Scientist: The target is a SUN domain-containing protein from Pentapetalae.

Target sequence: MNHGVHRNAERMLKPSFGEPGQCFPLKGSSGFVVIRLRAAIVPEAITLEHVAQSVAYDRSSAPKHCRVSGWFQGHKGLETETVDNMLLLTDFTYDLEKSNAQTFNVLDEIRSSVVDTVRFDFSSNHGSPSHTCIYRLRVHGHEPKSVPLIPADS

Starting minibinder: MDYIIYYKNKKGGDNMIRFIDEGDYIVAEVYIDGELIDEDIPPFETYQDAIDYLLEKYEDKYPDLFEIFR

A model of the two together, with the target as the first chain:
Amino acid sequence: MNHGVHRNAERMLKPSFGEPGQCFPLKGSSGFVVIRLRAAIVPEAITLEHVAQSVAYDRSSAPKHCRVSGWFQGHKGLETETVDNMLLLTDFTYDLEKSNAQTFNVLDEIRSSVVDTVRFDFSSNHGSPSHTCIYRLRVHGHEPKSVPLIPADS
Amino acid sequence: MDYIIYYKNKKGGDNMIRFIDEGDYIVAEVYIDGELIDEDIPPFETYQDAIDYLLEKYEDKYPDLFEIFR
Repeated sequence: MNHGVHRNAERMLKPSFGEPGQCFPLKGSSGFVVIRLRAAIVPEAITLEHVAQSVAYDRSSAPKHCRVSGWFQGHKGLETETVDNMLLLTDFTYDLEKSNAQTFNVLDEIRSSVVDTVRFDFSSNHGSPSHTCIYRLRVHGHEPKSVPLIPADS
Repeated sequence: MDYIIYYKNKKGGDNMIRFIDEGDYIVAEVYIDGELIDEDIPPFETYQDAIDYLLEKYEDKYPDLFEIFR
């Protein structure tokens, strides 16, 4: 199509998540991270991965009760306060007895919304008293037809 | 889909640590009062290596910023 010099959207820059010692560690059993996506998307699904049992003997650091929210930040700078247009994308319980990569659909009522920033919250983990590991969070979606110039008010 | 992981200091407003996953390596950045304070941080293979580097270099000067990693 009429896109730039390189079309390489599916190029795998060799993600290294899912290996022992390759997690993003957070102290305690609850917390959050904010992820700025490289491009705005219309989100469709969220995948959370933890290390497979065949690779790590202790998986108690996996997040358990989780929420994922998103919004369109645009070119605004660093923010220190709650965003007024934050949309709940999905919430779920990550289950250690299932596949190590688990996918959860975004809520139907917001599947036309555009986001470029995601907040991942966990309110519990699978038993580690000291820390929680985020190995990989993937946000699946498609390219929007247009990008909002100003955030929608709630 | 590419993504960037970052953490904001809940107390400091414009102080933050940003991690950029480039696929084969991770770029780490520290912002104090909204300004990037170190352009010589090397790339890392893992988040833990990046966090360990930043703790060694900056924890004494900005202890509240790194509290979540200890």

Every structure and binding effect discussed here is computed, not measured.

What does the binder mutant Met16→Tyr + Asp21→Gly + Tyr47→Arg do?

Colleague: Met16 rests on target Leu78, Asp21 grazes target Phe17, and loop residue Tyr47 lies against target Cys23 and Phe24. Predicted binding is reduced, with no reliable pose. Arginine may suit that nonpolar patch poorly.

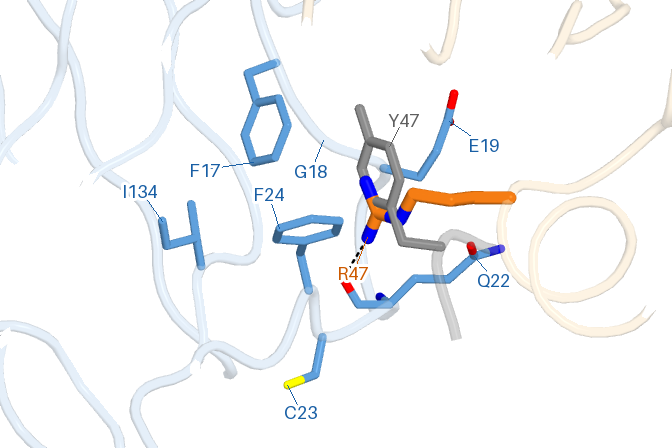
Tyr47→Arg near target Cys23 and Phe24, with the old side chain gray, the new orange and target residues blue. Throughout, dashed lines are the polar contacts of just the one model drawn; a bond that most other predictions lack is treated as absent in the text.

Scientist: And Tyr3→Trp + Tyr7→Phe + Phe69→Met?

Colleague: Tyr3 skims target Ile35 through Arg38, Tyr7 brushes target Phe32, and Phe69 presses on target Phe24. The modelled interaction gets weaker and the placement uncertain, perhaps because an aromatic partner for target Phe24 disappears.

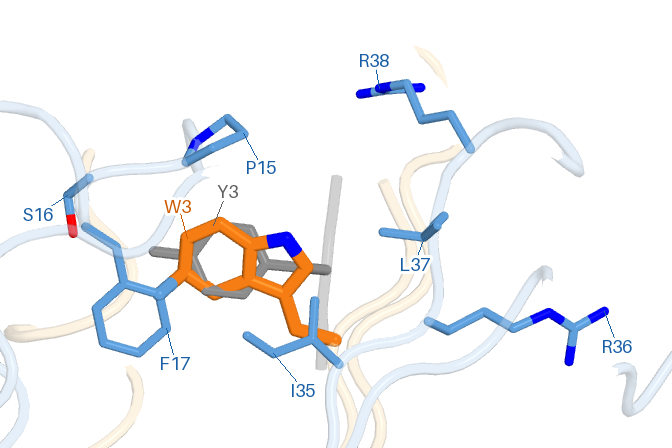
Tyr3→Trp beside target Ile35, Arg36, Leu37 and Arg38.

Scientist: What about Met1→Phe + Asp24→Tyr + Phe69→Tyr?

Colleague: Met1 has no lasting contact, Asp24 grazes target Leu13 and Lys14, and Phe69 meets target Phe24. This is a predicted loss, without a dependable pose. Burying a hydroxyl at binder position 69 could be costly.

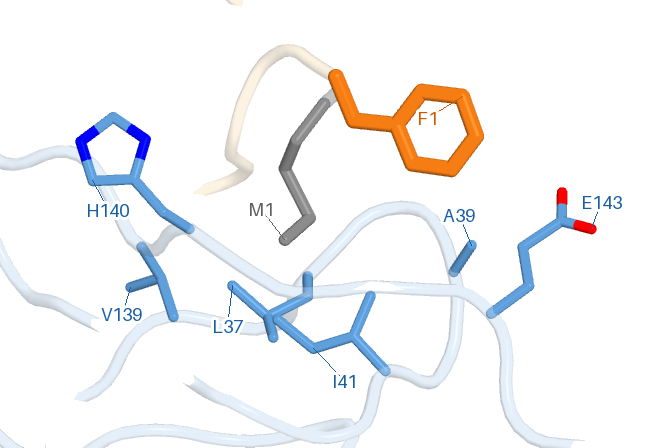
Met1→Phe with target Leu37, Ala39 and Val139.

Scientist: Asp2→Tyr + Ile4→Val + Tyr6→Val, on the binder's first strand?

Colleague: The old residues only brush target Leu37, Val34 and Ile35. Predicted binding is improved, making this the running best. In a shifted pose, Tyr2 meets target Ser16, Leu37 and Arg38, Val4 meets target Phe17, Phe24 and Val33, and Val6 reaches target Phe24. Binder Arg18 gains a salt bridge to target Glu79, though packing on target Cys23 and Leu26 is lost. Smaller nonpolar side chains may let the strand settle closer, but no replacement is isolated.

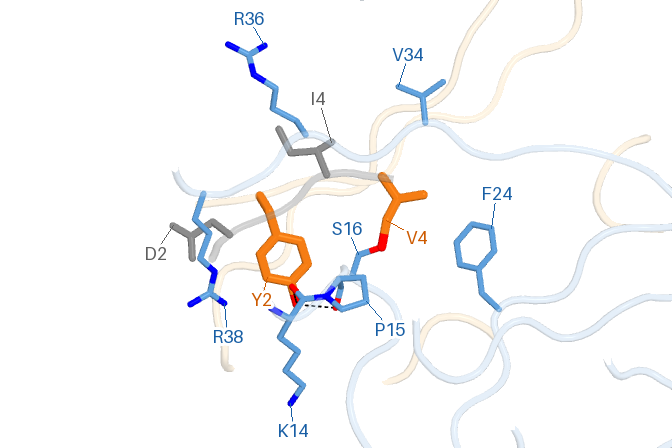
Asp2→Tyr + Ile4→Val near target Ser16, Phe24 and Arg38, with the old binder overlaid on the new pose.

Scientist: From there, Tyr7→Phe + Gln48→Arg?

Colleague: Loop residue Tyr7 covers target Phe32, Val34 and Thr80, while helical Gln48 skims target Cys23 and Pro25. The modelled interaction weakens. Arg48 reaches target Pro25, but Phe7 loses target Val34 and binder Tyr2 loses target Ser16. Those losses may outweigh the added contact.

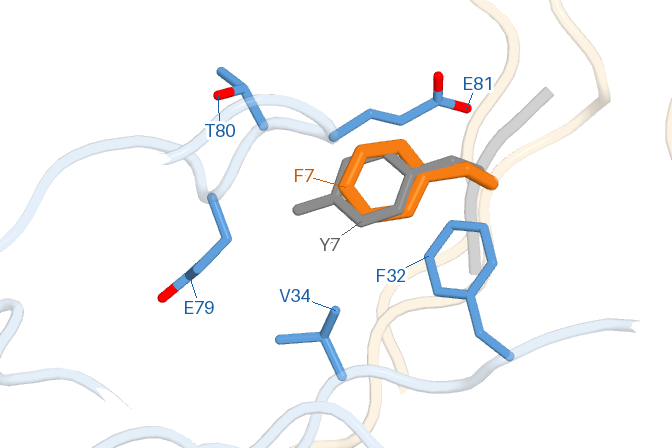
Tyr7→Phe beside target Phe32, Val34 and Thr80.

Scientist: How about Tyr7→Phe + Tyr47→Leu?

Colleague: Tyr7 covers that same patch, and Tyr47 leans on target Phe24. The predicted loss is large, and no trustworthy pose emerges. Comparison with the previous mutant casts suspicion on leucine, which lacks tyrosine's flat ring.

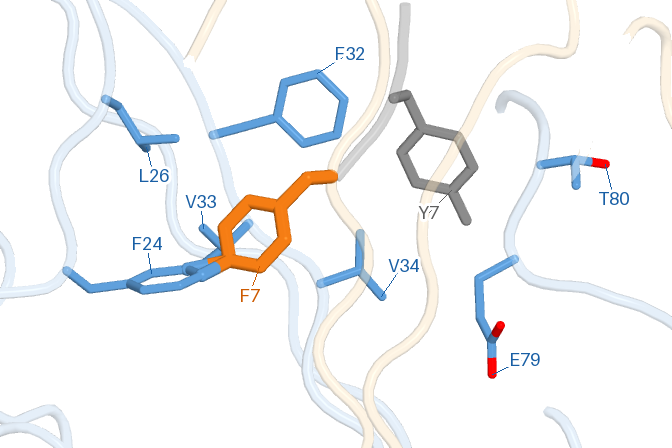
Tyr7→Phe with target Phe32, Val33, Val34 and Thr80.

Scientist: And Thr46→Asn + Tyr47→Leu + Glu67→Ser?

Colleague: Thr46 contacts target Gln22, Tyr47 contacts target Phe24, and Glu67 grazes target Lys27. Predicted binding is sharply reduced, with no settled placement. Both large losses share Tyr47→Leu, suggesting that the ring matters.

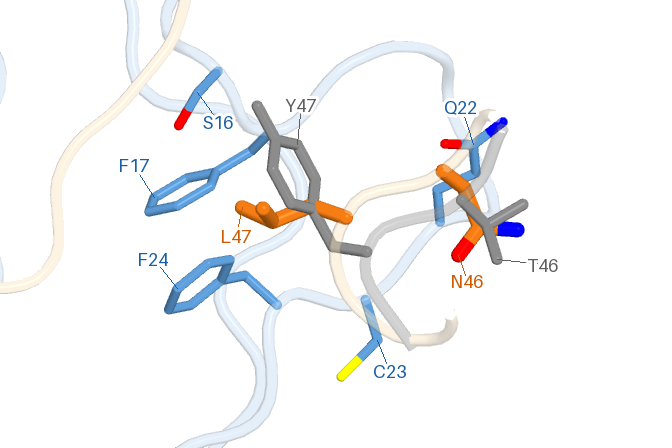
Thr46→Asn + Tyr47→Leu near target Gln22 and Phe24, with the mutant overlaid on the earlier pose.

Scientist: What happens with Tyr2→Ser + Arg18→Lys?

Colleague: Tyr2 lies against target Ser16, Leu37 and Arg38, and Arg18, on the second strand, pairs with target Glu79. Predicted binding is reduced. The pose moves: Ser2 keeps only target Arg38, and Lys18 merely brushes target Leu78. Binder Tyr3 loses its backbone hydrogen bond to target Arg36, and binder Val4 leaves target Phe24 and Val33. Losing both ring and salt bridge probably loosens the strand.

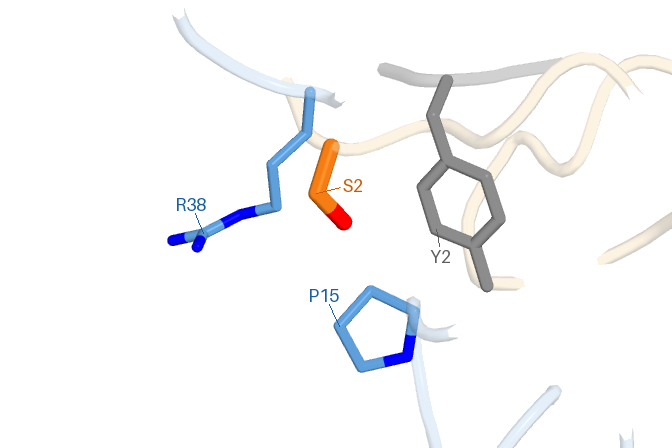
Tyr2→Ser near target Pro15 and Arg38, with the old binder overlaid on the new pose.

Scientist: Val4→Arg + Ile5→Glu?

Colleague: Val4 nestles among target Phe17, Phe24 and Val33. Ile5 contacts target Val34 and Glu79, with a backbone hydrogen bond to the former. The modelled interaction gets much weaker, leaving no reliable pose. Charge in a nonpolar patch and repulsion from target Glu79 are both plausible causes.

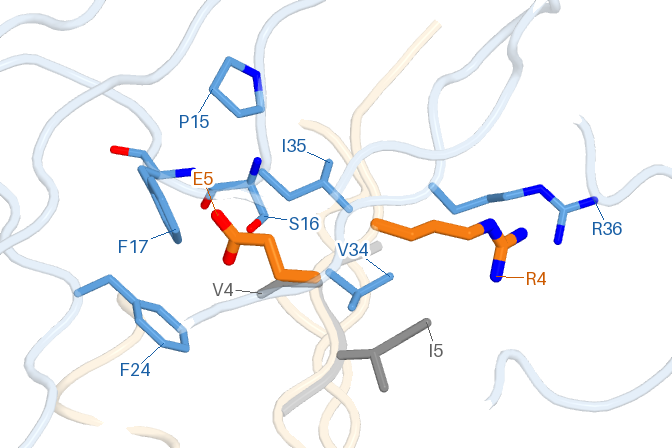
Val4→Arg + Ile5→Glu near target Phe17, Phe24 and Val34, with the mutant overlaid on the earlier pose.

Scientist: What about Glu39→Pro + Glu67→Ser?

Colleague: Loop residue Glu39 has no persistent contact, and Glu67, on the second helix, skims target Lys27. This gives a predicted gain and becomes the running best. Neither new residue adds a contact, and binder Tyr2, Val4 and Tyr7 lose target Ser16, Phe17 and Val34, respectively, so contacts don't explain the gain. The pose shifts, with the first strand slipping by one residue along the target.

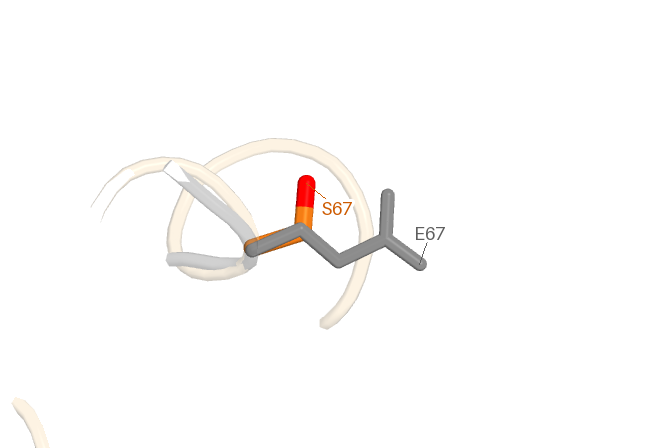
Glu67→Ser, with no target residue near enough to draw.

Scientist: On that design, Val4→Gln + Ile5→Leu + Asn9→Tyr?

Colleague: Val4 now pairs its backbone with target Arg36, Ile5 faces target Phe17 and Phe24, and Asn9 grazes target Glu81. Predicted binding is greatly reduced, and the pose is unresolved. Removing two beta-branched residues, which favor strands, may undermine the pairing.

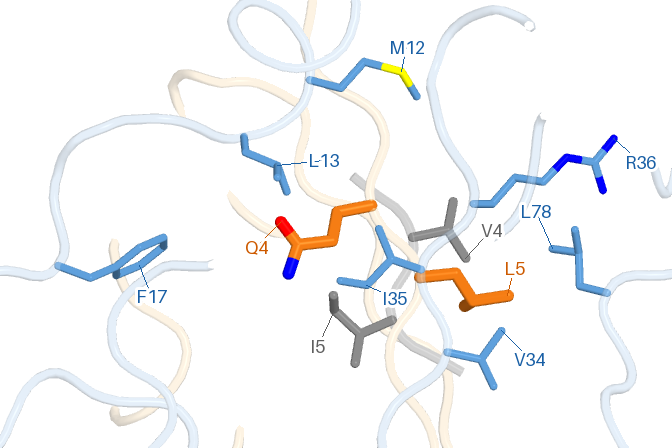
Val4→Gln + Ile5→Leu near target Phe17, Val34 and Arg36.

Scientist: And Ile5→Trp + Lys10→Asn + Glu22→Thr?

Colleague: Ile5 sits against target Phe17 and Phe24, Lys10 touches target Glu81, and Glu22 has no regular partner. A large predicted loss follows, with no credible placement. Tryptophan may be too bulky there.

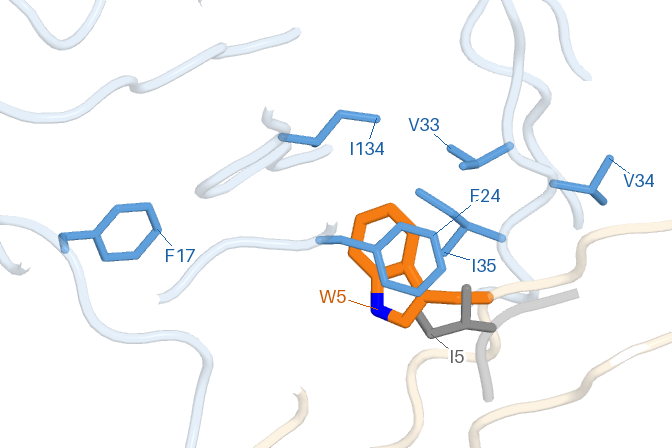
Ile5→Trp among target Phe17, Phe24 and Val33.

Scientist: How does Ile51→Val + Ile68→Trp + Arg70→Tyr fare?

Colleague: Ile51, on the first helix, contacts target Phe24 and Pro25. Ile68 hydrogen-bonds through its backbone to target Lys27, which Arg70 brushes. The modelled interaction gets weaker. Trp68 keeps that bond and adds target Gly31 and Phe32, and Tyr70 reaches target Ser130 and His131, but Val51 loses steady contact. Shortening that side chain may cost more than the additions supply.

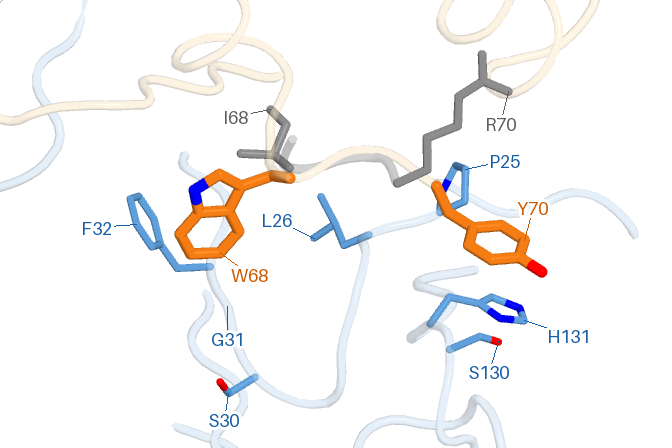
Ile68→Trp + Arg70→Tyr near target Gly31, Phe32, Ser130 and His131.

Scientist: Val4→Glu + Lys10→Tyr + Phe69→Tyr?

Colleague: The old residues meet target Arg36, Glu81 and Phe24, respectively. Predicted binding is strongly reduced, without a dependable pose. Glutamate is a poorer strand former than valine, and the hydroxyl at binder position 69 is again suspect.

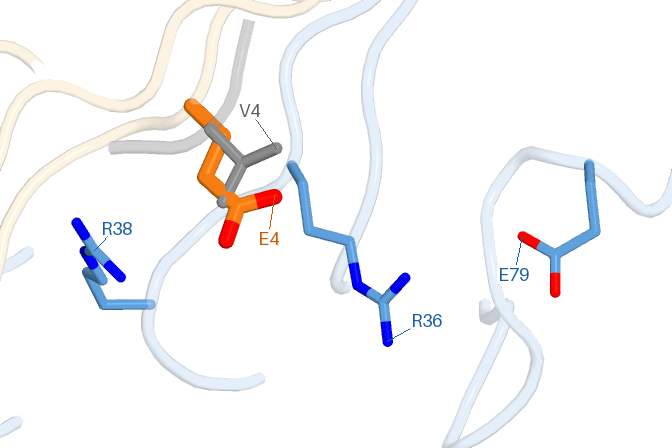
Val4→Glu beside target Arg36, Arg38 and Glu79.

Scientist: What of Met1→Trp + Asn9→Asp + Gln48→Arg?

Colleague: Met1 rests on target Arg38, Asn9 skims target Glu81, and Gln48 grazes target Cys23 and Pro25. The modelled interaction becomes far weaker. Trp1 only brushes target Leu37 and Arg38, Asp9 has no stable contact, and Arg48 meets target Pro25. Poorer terminal packing and repulsion from target Glu81 may contribute.

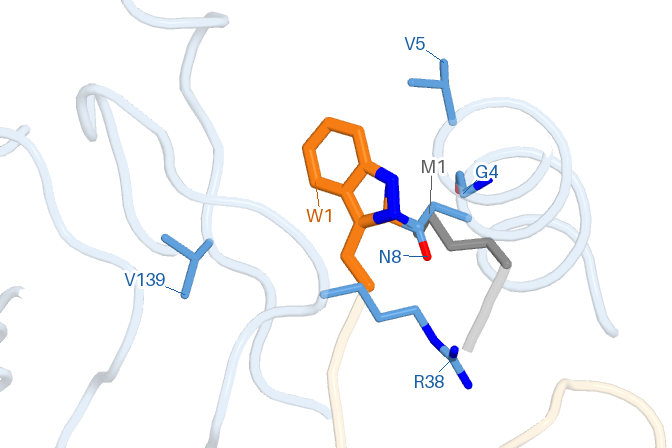
Met1→Trp near target Arg38 and Val139, with the old binder overlaid on the new pose.

Scientist: And Val6→Leu + Tyr7→Phe + Asp24→Gln?

Colleague: Val6 pairs with target Val34 and touches target Glu79, Tyr7 grazes target Phe32, and Asp24 has no lasting contact. Predicted binding is greatly improved, and this becomes the running best. The strand slips back: Leu6 meets target Phe24 and Val33, Phe7 covers target Phe32, Val34 and Thr80, and Gln24 stays free. Binder Tyr2 and Val4 gain target Phe17, while packing on target Leu78 and the salt bridge to target Glu79 disappear. Leucine may fill the nonpolar patch better, though its effect is not isolated. Tyr7→Phe also appears in predicted losses, so it is no guarantee of a gain.

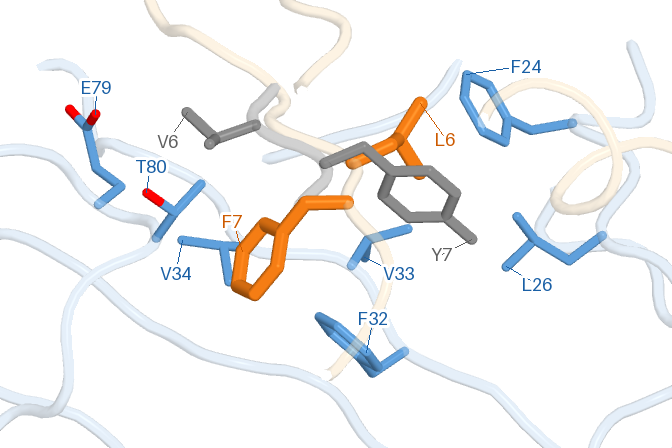
Val6→Leu + Tyr7→Phe near target Phe24, Phe32, Val33 and Val34.

Scientist: From there, Phe7→Met + Ile68→Met + Phe69→Asp?

Colleague: Phe7 covers target Phe32, Val34 and Thr80, Ile68 bonds to the backbone of target Lys27, and Phe69 meets target Phe24. The predicted loss is large, with no reliable pose. Removing two rings and placing a charge beside target Phe24 probably disrupts nonpolar packing.

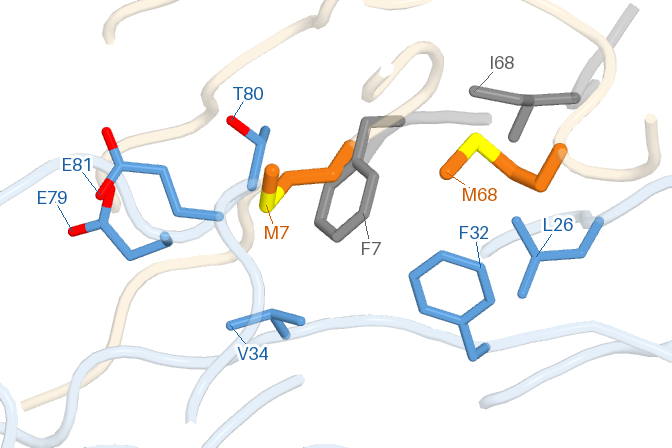
Phe7→Met + Ile68→Met near target Leu26, Phe32 and Val34, with the mutant overlaid on the earlier pose.

Scientist: Which design is best overall?

Colleague: The one carrying Asp2→Tyr + Ile4→Val + Tyr6→Leu + Tyr7→Phe + Asp24→Gln + Glu39→Pro + Glu67→Ser. Its predicted binding is greatly improved over the start, and its interface is modelled with confidence.

Final sequence: MYYVILFKNKKGGDNMIRFIDEGQYIVAEVYIDGELIDPDIPPFETYQDAIDYLLEKYEDKYPDLFSIFR

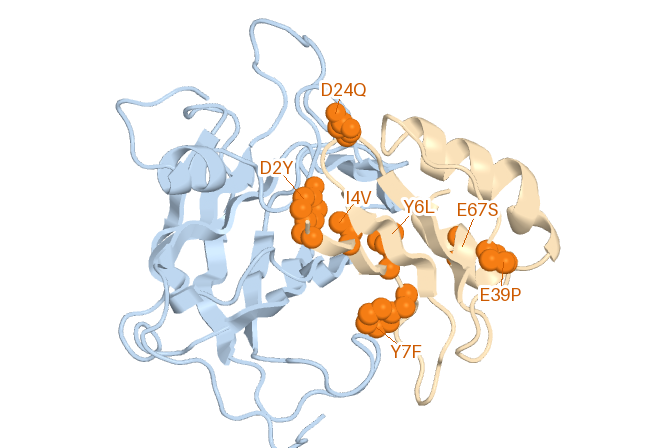
The final complex, with the target pale blue, the binder pale orange and side chains that differ from the start as orange spheres.

Scientist: What does this target want from a binder?

Colleague: The predictions favor a strand whose backbone pairs with target Arg36 and Val34 through binder Tyr3 and Ile5. Along it, they favor an aromatic at position 2 against target Phe17, Leu37 and Arg38, aliphatic residues at 4 and 6 against target Phe17, Phe24 and Val33, and a ring at 7 over target Phe32.

Target Phe24 is the hub, also surrounded by binder Phe19, Tyr47, Ile51 and Phe69, while binder Ile68 supplies a backbone bond to target Lys27. Although the replacements come in groups, the predictions argue against charged or very bulky residues at binder positions 4 and 5, shortening Tyr2 or Ile51, and replacing Tyr47 or Phe69.